The target is a TlyA family RNA methyltransferase from Alphaproteobacteria: MHNKAVSKTRLDVYLVTSGQFDSRAQARAAIEAGKVLVDGQVVRKASLAVAEGAVISAEKLHPYVSRAALKLKGALDEFDVDVTGKACLDVGASTGGFIEVLLEAGARHVTGVDVGTGQLHSTLRQDARVTSLEQMDARELTAESLPAPPEIITCDASFIGLAKVIDTPLSLAAARCDLIALFKPQFEVGRLHVGKGGLVKDDAALRAALERFRIWLNGRYGFEIRGVTDSPIAGGDGNREFLVHARKG

The starting design is a 68-residue minibinder: MTREEAIAEIRELFREYGLSDDDFERLRRMILNGASEEDYIRFFRRLSDIDQDEKEKIFMVVLDYLSQ

Folding the sequences together gives this model.
């Protein structure tokens, strides 16, 4: 195939295989933001086929393995949670954006749990401070799954209501524990009002869902919500997401 | 939106994100066969080579179809 000039690769794939980006999603975000030039021209289509030898200039939007990292970074800036020296549990770890932020903030150890396989970035998987529990639903965790009761629990879960996914993790929490979680209205209020028609009802349903979560969280596990703020980035569907900080002990 | 419209939009998103034809066909069959919400959640939680935000975007097309 080296004898044909027709050998071309998708731009997002090329950026990863050439070592300029850590993931195709990271590359796609930079491309769409206009941070990638091909032969001196800005390109905004990740699907653009590029030939070997094309001159590529690219700038990352952020230094993390995942855009999701920006959500937790925003929460730590807003809520003044002390991560230093803490045992942490990240629910829904994926490629490891939250794990990376927790390590940057001084975590002693982070356990990431995820239902998928092989999603955690290799640098994080190789970090001695990280335990990766793959092919595991957080609802299956036991005390034996963790090196210590978590003092910080983080969660950026989609598709499932927040309480359902963190119930078991919260039951394993240390006596003093901070929870930092994404509250995603589209997954809390039921699918009946997904889309545009329920937005006004969604506001009332949102308040009710958050109040139900607050009551459940405090009543069952003794966590008290200390803050709720907008996520610094919107969800992929354009919905507003909220960062919730709660503490037990 | 109609079933055909949802499948077309999903195909375009799969193309934009460079996702495999096998994963697209699995999702298409789920739509045609009337898969449960739980089945869709399982599919999306395990989908690889895609950011969480991108997964959510495709999932919302499915939900919009199911609600209309």
């Amino acid at each position: 195939m080296h004898n044909k000039a027709v050998s071309k690769t998708r731009l997002d794939v090329y950026l990863v295989t050439s070592g300029q980006f850590d993931s195709r999603a990271q590359a796609r975000a930079a491309i769409e933001a206009g941070k990638v030039l091909v032969d001196g021209q800005v390109v905004r289509k990740a699907s653009l086929a590029v030939a070997e030898g094309a001159v590529i200039s690219a700038e990352k939007l952020h230094p993390y393995v995942s855009r999701a990292a920006l959500k937790l970074k925003g929460a730590l800036d807003e809520f003044d949670v002390d991560v230093t020296g803490k045992a942490c549990l990240d629910v829904g770890a994926s490629t490891g954006g939250f794990i990376e932020v927790l390590l940057e903030a001084g975590a002693r150890h982070v356990t990431g749990v995820d239902v998928g396989t092989g999603q955690l970035h290799s640098t994080l998987r190789q970090d001695a401070r990280v335990t990766s529990l793959e092919q595991m639903d957080a609802r299956e965790l036991t005390a034996e799954s963790l090196p210590a009761p978590p003092e910080i629990i983080t969660c950026d879960a989609s598709f499932i209501g927040l309480a359902k996914v963190i119930d078991t993790p919260l039951s394993l929490a240390a006596a003093r524990c901070d929870l930092i979680a994404l509250f995603k209205p589209q997954f809390e209020v039921g699918r009946l009002h997904v889309g545009k028609g329920g937005l006004v009802k969604d506001d009332a349903a949102l308040r009710a869902a958050l109040e139900r979560f607050r009551i459940w969280l405090n009543g069952r596990y003794g966590f008290e919500i200390r803050g709720v703020t907008d996520s610094p980035i919107a969800g992929g569907d354009g919905n507003r997401e909220f960062l919730v900080h709660a503490r037990k002990g | 939106m109609t079933r055909e419209e949802a499948i077309a939009e999903i195909r375009e998103l799969f193309r934009e994100y460079g996702l495999s034809d096998d994963d697209f066909e699995r999702l298409r069959r789920m739509i045609l066969n009337g898969a449960s919400e739980e089945d869709y959640i399982r599919f999306f939680r395990r989908l690889s080579d895609i950011d969480q935000d991108e997964k959510e975007k495709i999932f919302m097309v499915v939900l919009d179809y199911l609600s209309q």

The binder's third and fourth helices lie against target loops bearing Phe159, Ile160 and Phe187, beside the polar Ser158, Lys184 and Asp237. Its first helix reaches the target's Arg10, Arg24 and Arg28. All structures and binding effects here are computed, and none is measured. Each variant mutates the parent, the best binder so far, and is compared with it.

Would glutamate 16 to arginine, with glutamate 56 to aspartate, tighten or loosen the grip on the target?

Prediction: Loosen it. Arg16, in the first helix, adds a salt bridge to the target's Glu32. Asp56, in the fourth, keeps its bonds to the target's Ser158 and Lys184 but packs less against Ser158. Either mutation could be responsible.

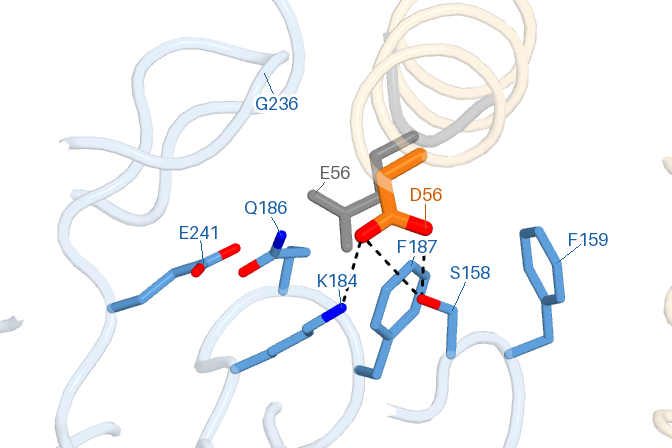
Glutamate 56 to aspartate near the target's Ser158 and Lys184, with the old side chain gray, the new one orange and target residues blue. Throughout, dashed lines are the polar contacts of just the one model drawn; the text goes by what most predictions agree on, which may be fewer bonds.

What does aspartate 51 to isoleucine do to binding?

Prediction: It weakens binding. This loop position still touches the target's Ala25, but binder Asp53 loses its salt bridge to the target's Lys71. A hydrocarbon side chain may suit these basic surroundings poorly.

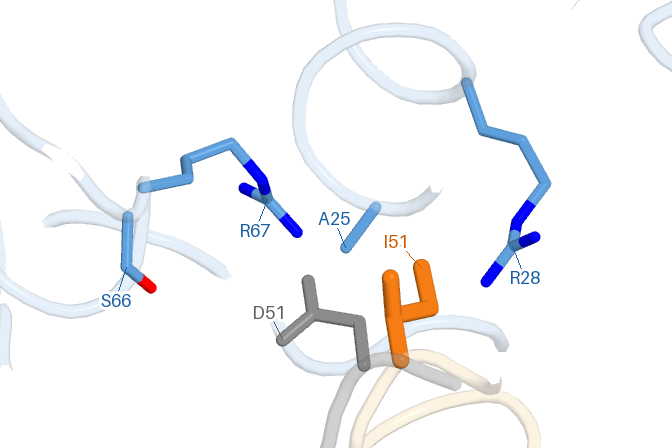
Aspartate 51 to isoleucine near the target's Ala25, Ser66 and Arg67.

True or false: with phenylalanine 43 to tyrosine, the binder no longer binds as well as the parent.

Prediction: False; it binds about as well. Neither ring at this third-helix position makes steady contact with the target.

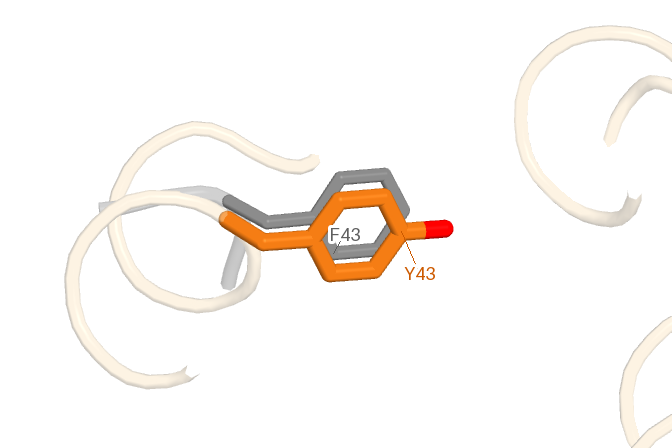
Phenylalanine 43 to tyrosine, with no target residue close enough to draw.

What happens to binding when the binder carries leucine 63 to lysine?

Prediction: Binding probably stays level. Leu63, in the fourth helix, rests against the target's Arg191. Lysine gives up that contact, which appears dispensable.

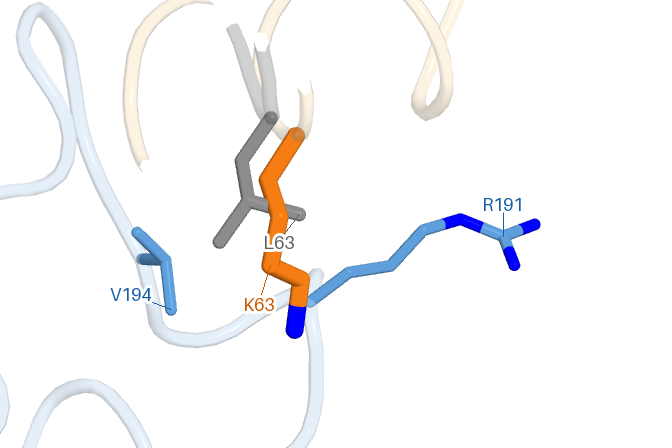
Leucine 63 to lysine near the target's Arg191 and Val194.

What does methionine 60 to phenylalanine do to the binder's affinity?

Prediction: Raises it. The ring, on the fourth helix, keeps methionine's contacts with the target's Gln186, Phe187 and Asp237 and also reaches Gly197 and Gly198. Glycines leave the backbone exposed, plausibly giving a flat ring somewhere to lie. This variant becomes the parent.

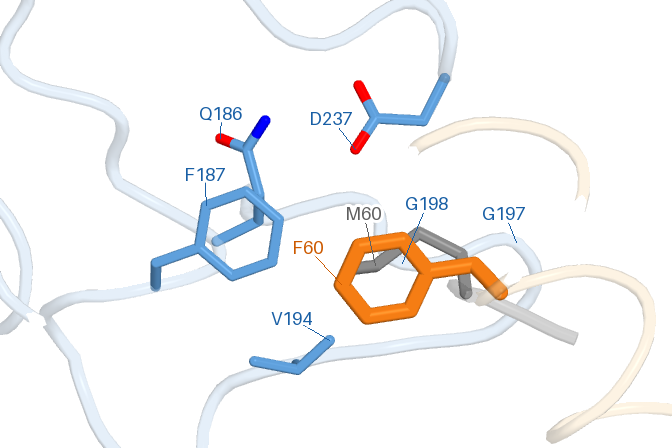
Methionine 60 to phenylalanine near the target's Phe187, Gly197 and Gly198.

Would glutamate 56 to methionine tighten or loosen the grip?

Prediction: Loosen it greatly. Methionine packs against the target's Phe159, Gln186 and Phe187 but forfeits the hydrogen bond to Ser158 and the salt bridge to Lys184. Those polar partners seem to matter more than added hydrophobic contact.

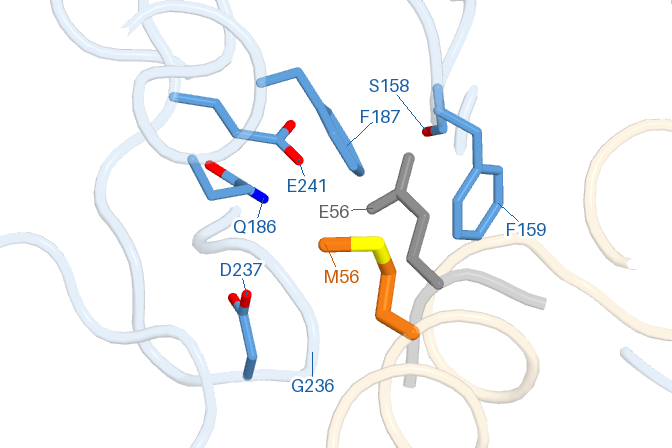
Glutamate 56 to methionine near the target's Ser158, Phe159 and Phe187.

What does tyrosine 17 to asparagine, with glutamate 56 to glutamine, do to binding?

Prediction: Nothing notable; binding holds steady. Asn17, in the first helix, only grazes the target's Arg28, which tyrosine lay against. Gln56 hydrogen-bonds to the target's Ser158, Lys184, Asp237 and Glu241. A neutral amide may make up for the lost salt bridge by pairing with acids that glutamate repels.

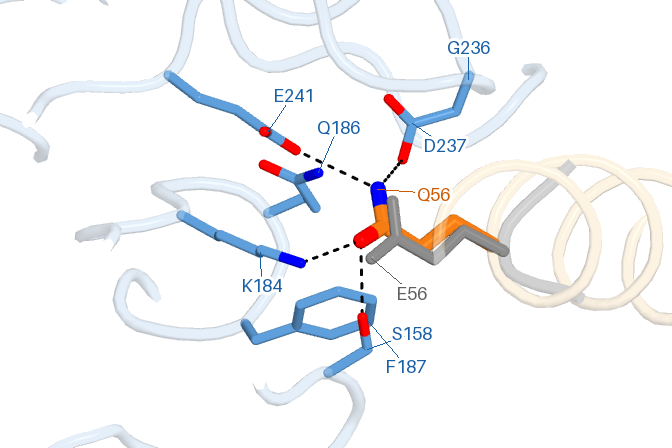
Glutamate 56 to glutamine near the target's Ser158, Lys184, Asp237 and Glu241.

True or false: with serine 48 to proline and aspartate 51 to glutamate, the binder no longer binds as well as the parent.

Prediction: False; it binds far better. Pro48 settles against the target's Gln119, which serine only brushed. In the same loop, Glu51 keeps a hydrogen bond to the target's Ser66 and trades one with Thr95 for one with the Arg67 backbone, packing against both Ser66 and Arg67. Extra reach may help, though this variant cannot divide the credit. Both mutations pass into the new parent.

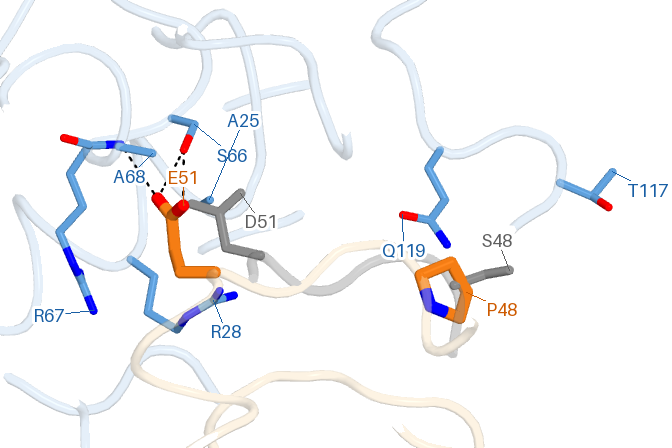
Serine 48 to proline and aspartate 51 to glutamate near the target's Gln119, Ser66 and Arg67.

What happens to binding with arginine 45 to glutamate and glutamate 51 to aspartate?

Prediction: Binding probably deteriorates. Glu45, in the third helix, loses arginine's salt bridge to the target's Asp137 and its contact with Ile160. The shorter Asp51 still bonds to the target's Ser66 but lets go of Arg67. Either loss could contribute.

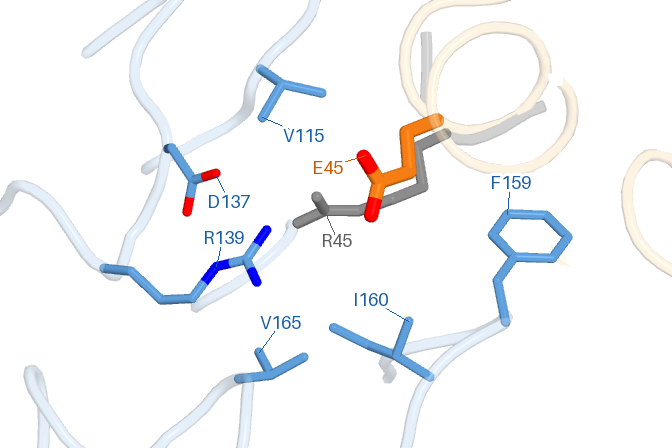
Arginine 45 to glutamate near the target's Asp137, Phe159 and Ile160.

What does arginine 46 to glutamate, with glutamate 51 to arginine, do to affinity?

Prediction: Lowers it sharply. Position 46, in the third helix, touches the target's Val115 either way. Arg51 abandons the target's Ser66 and Arg67 for Ala29 and a salt bridge with Glu32. That move is the likelier cause, though it is not tested alone.

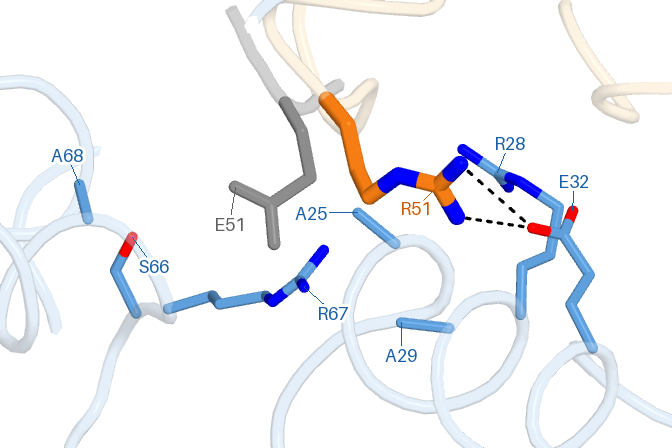
Glutamate 51 to arginine near the target's Glu32, Ser66 and Arg67.

Would isoleucine 41 to leucine, with arginine 45 to tyrosine, tighten or loosen the grip?

Prediction: Loosen it. Leu41, also in the third helix, preserves packing against the target's Phe159 and Ile160. Tyr45 gives up the target's Asp137 and Ile160 and bonds to the Ser158 backbone. Either new shape may fit less well.

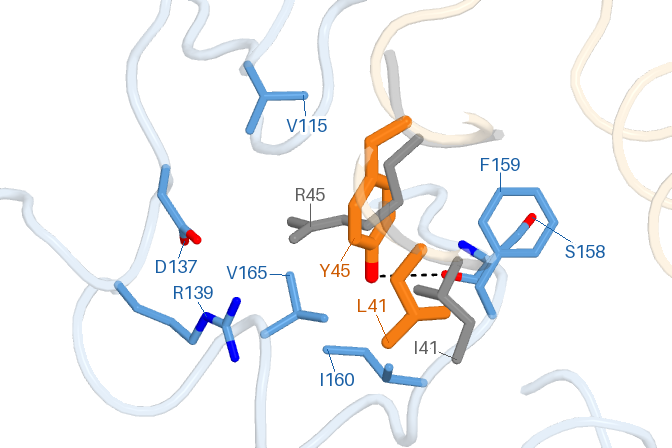
Isoleucine 41 to leucine and arginine 45 to tyrosine near the target's Ser158, Phe159 and Ile160.

What does arginine 45 to glutamine do to binding?

Prediction: Nothing notable. Glutamine also loses the target's Asp137 and Ile160, while staying against Val115 and Phe159 and removing a positive charge near Arg139. The lost salt bridge alone is therefore unlikely to explain the earlier setbacks involving this position.

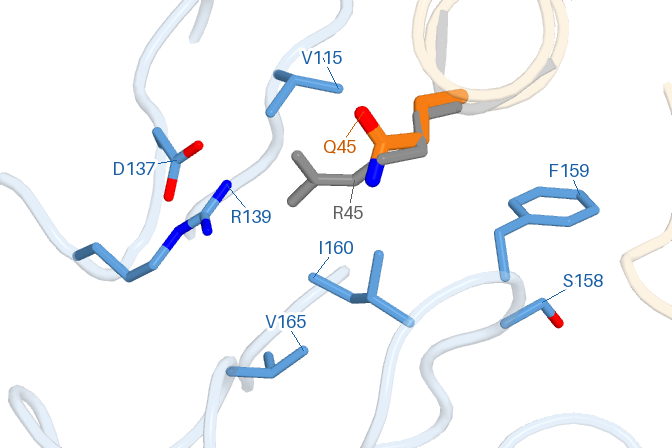
Arginine 45 to glutamine near the target's Val115, Asp137 and Phe159.

True or false: with phenylalanine 59 to tyrosine, the binder no longer binds as well as the parent.

Prediction: False; it binds about equally. Either ring on the fourth helix packs against the target's Phe159 and Phe187, and the hydroxyl finds no partner there.

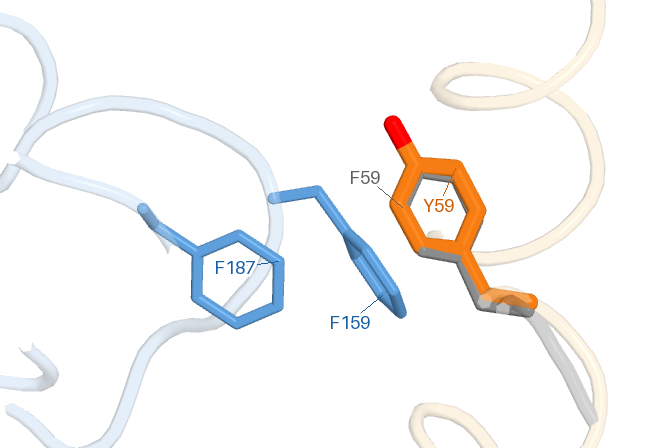
Phenylalanine 59 to tyrosine near the target's Phe159 and Phe187.

What happens to binding with arginine 15 to threonine and glutamate 56 to threonine?

Prediction: Binding probably deteriorates. Thr15, in the first helix, keeps a backbone bond to the target's Arg10 but leaves Ser47. Thr56 touches only the target's Asp237, apparently too short for Ser158 and Lys184. This echoes the methionine result, though both mutations may count.

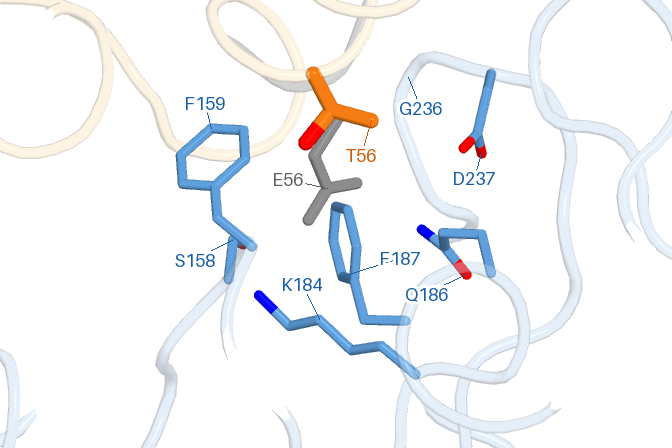
Glutamate 56 to threonine near the target's Ser158, Lys184 and Asp237.

What does aspartate 64 to glycine do to affinity?

Prediction: Lowers it a great deal. Asp64 packs against the target's Lys196 and hydrogen-bonds to the Gly197 backbone. Glycine does neither, and its flexibility may also unsettle the fourth helix.

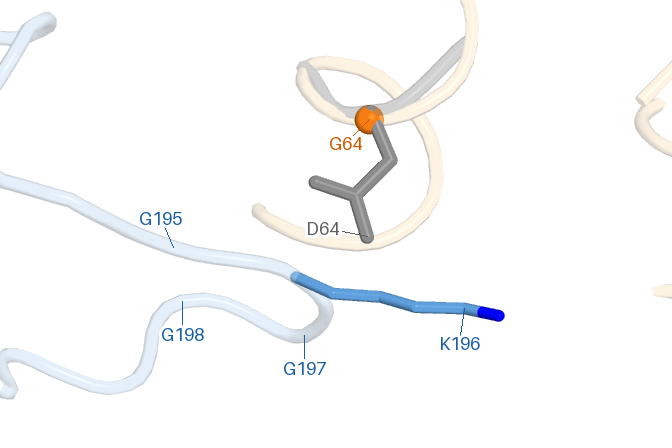
Aspartate 64 to glycine near the target's Lys196 and Gly197.

Would serine 67 to asparagine tighten or loosen the grip?

Prediction: Neither, likely. At the end of the binder's fourth helix, neither side chain has a lasting contact with the target.

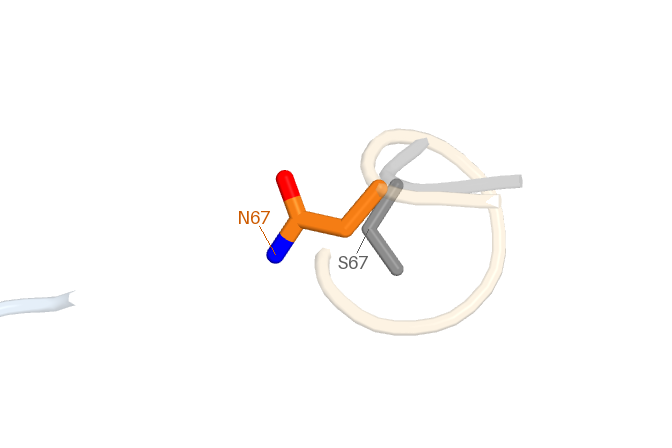
Serine 67 to asparagine, with no target residue near enough to show.

What does glutamate 16 to aspartate, with proline 48 to serine, do to binding?

Prediction: Binding holds steady. Asp16 loses a bond to the target's Ala46 backbone but forms a salt bridge with Lys45, and Ser48 stays against the target's Gln119. Proline thus looks optional, which hints that Glu51 supplies most of their earlier joint gain.

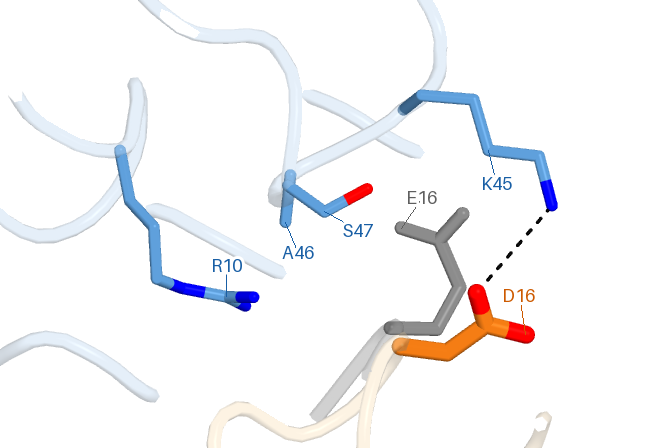
Glutamate 16 to aspartate near the target's Arg10, Lys45 and Ala46.

True or false: with glutamine 52 to lysine, the binder no longer binds as well as the parent.

Prediction: False; it binds much as before. Early in the fourth helix, lysine keeps glutamine's bond to the target's Asp156 backbone and adds one to that of Gly92. Binder Glu56 and Lys57 lose contact with the target's Gly236, perhaps offsetting this.

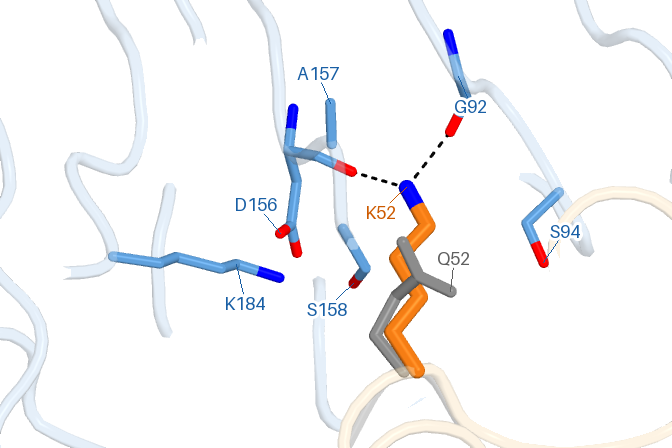
Glutamine 52 to lysine near the target's Gly92 and Asp156.

The best design carries serine 48 to proline, aspartate 51 to glutamate and methionine 60 to phenylalanine. It is predicted to bind far better than the start, with a confidently modelled interface.

Its sequence is: MTREEAIAEIRELFREYGLSDDDFERLRRMILNGASEEDYIRFFRRLPDIEQDEKEKIFFVVLDYLSQ

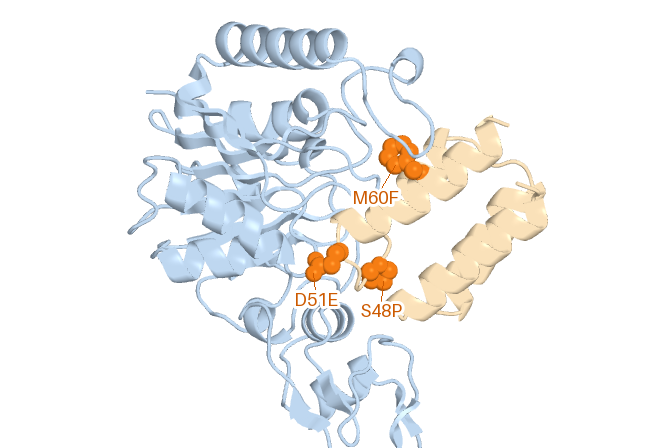
The whole final complex, with the target pale blue, the binder pale orange and the side chains that differ from the start as orange spheres.

For this target, the predictions favor a hydrophobic face, made of binder Ile41, Phe44 and a ring at 59, around the target's Phe159, Ile160 and Phe187. They favor phenylalanine at binder position 60, reaching the target's Gly197 and Gly198, with Asp64 holding the same loop. Two polar anchors appear to complete the interface: glutamate at binder position 51 for the target's Ser66 and Arg67, and glutamate or perhaps glutamine at 56 for the target's Ser158 and Lys184. Binder position 45 accepts arginine or glutamine, while 43, 48, 52, 63 and 67 tolerate the substitutions tried.

The predictions argue against isoleucine at 51, methionine at 56 and glycine at 64. With less certainty, because these come paired with other mutations, they also discourage arginine at 51, shorter side chains at 51 or 56, and glutamate or tyrosine at 45.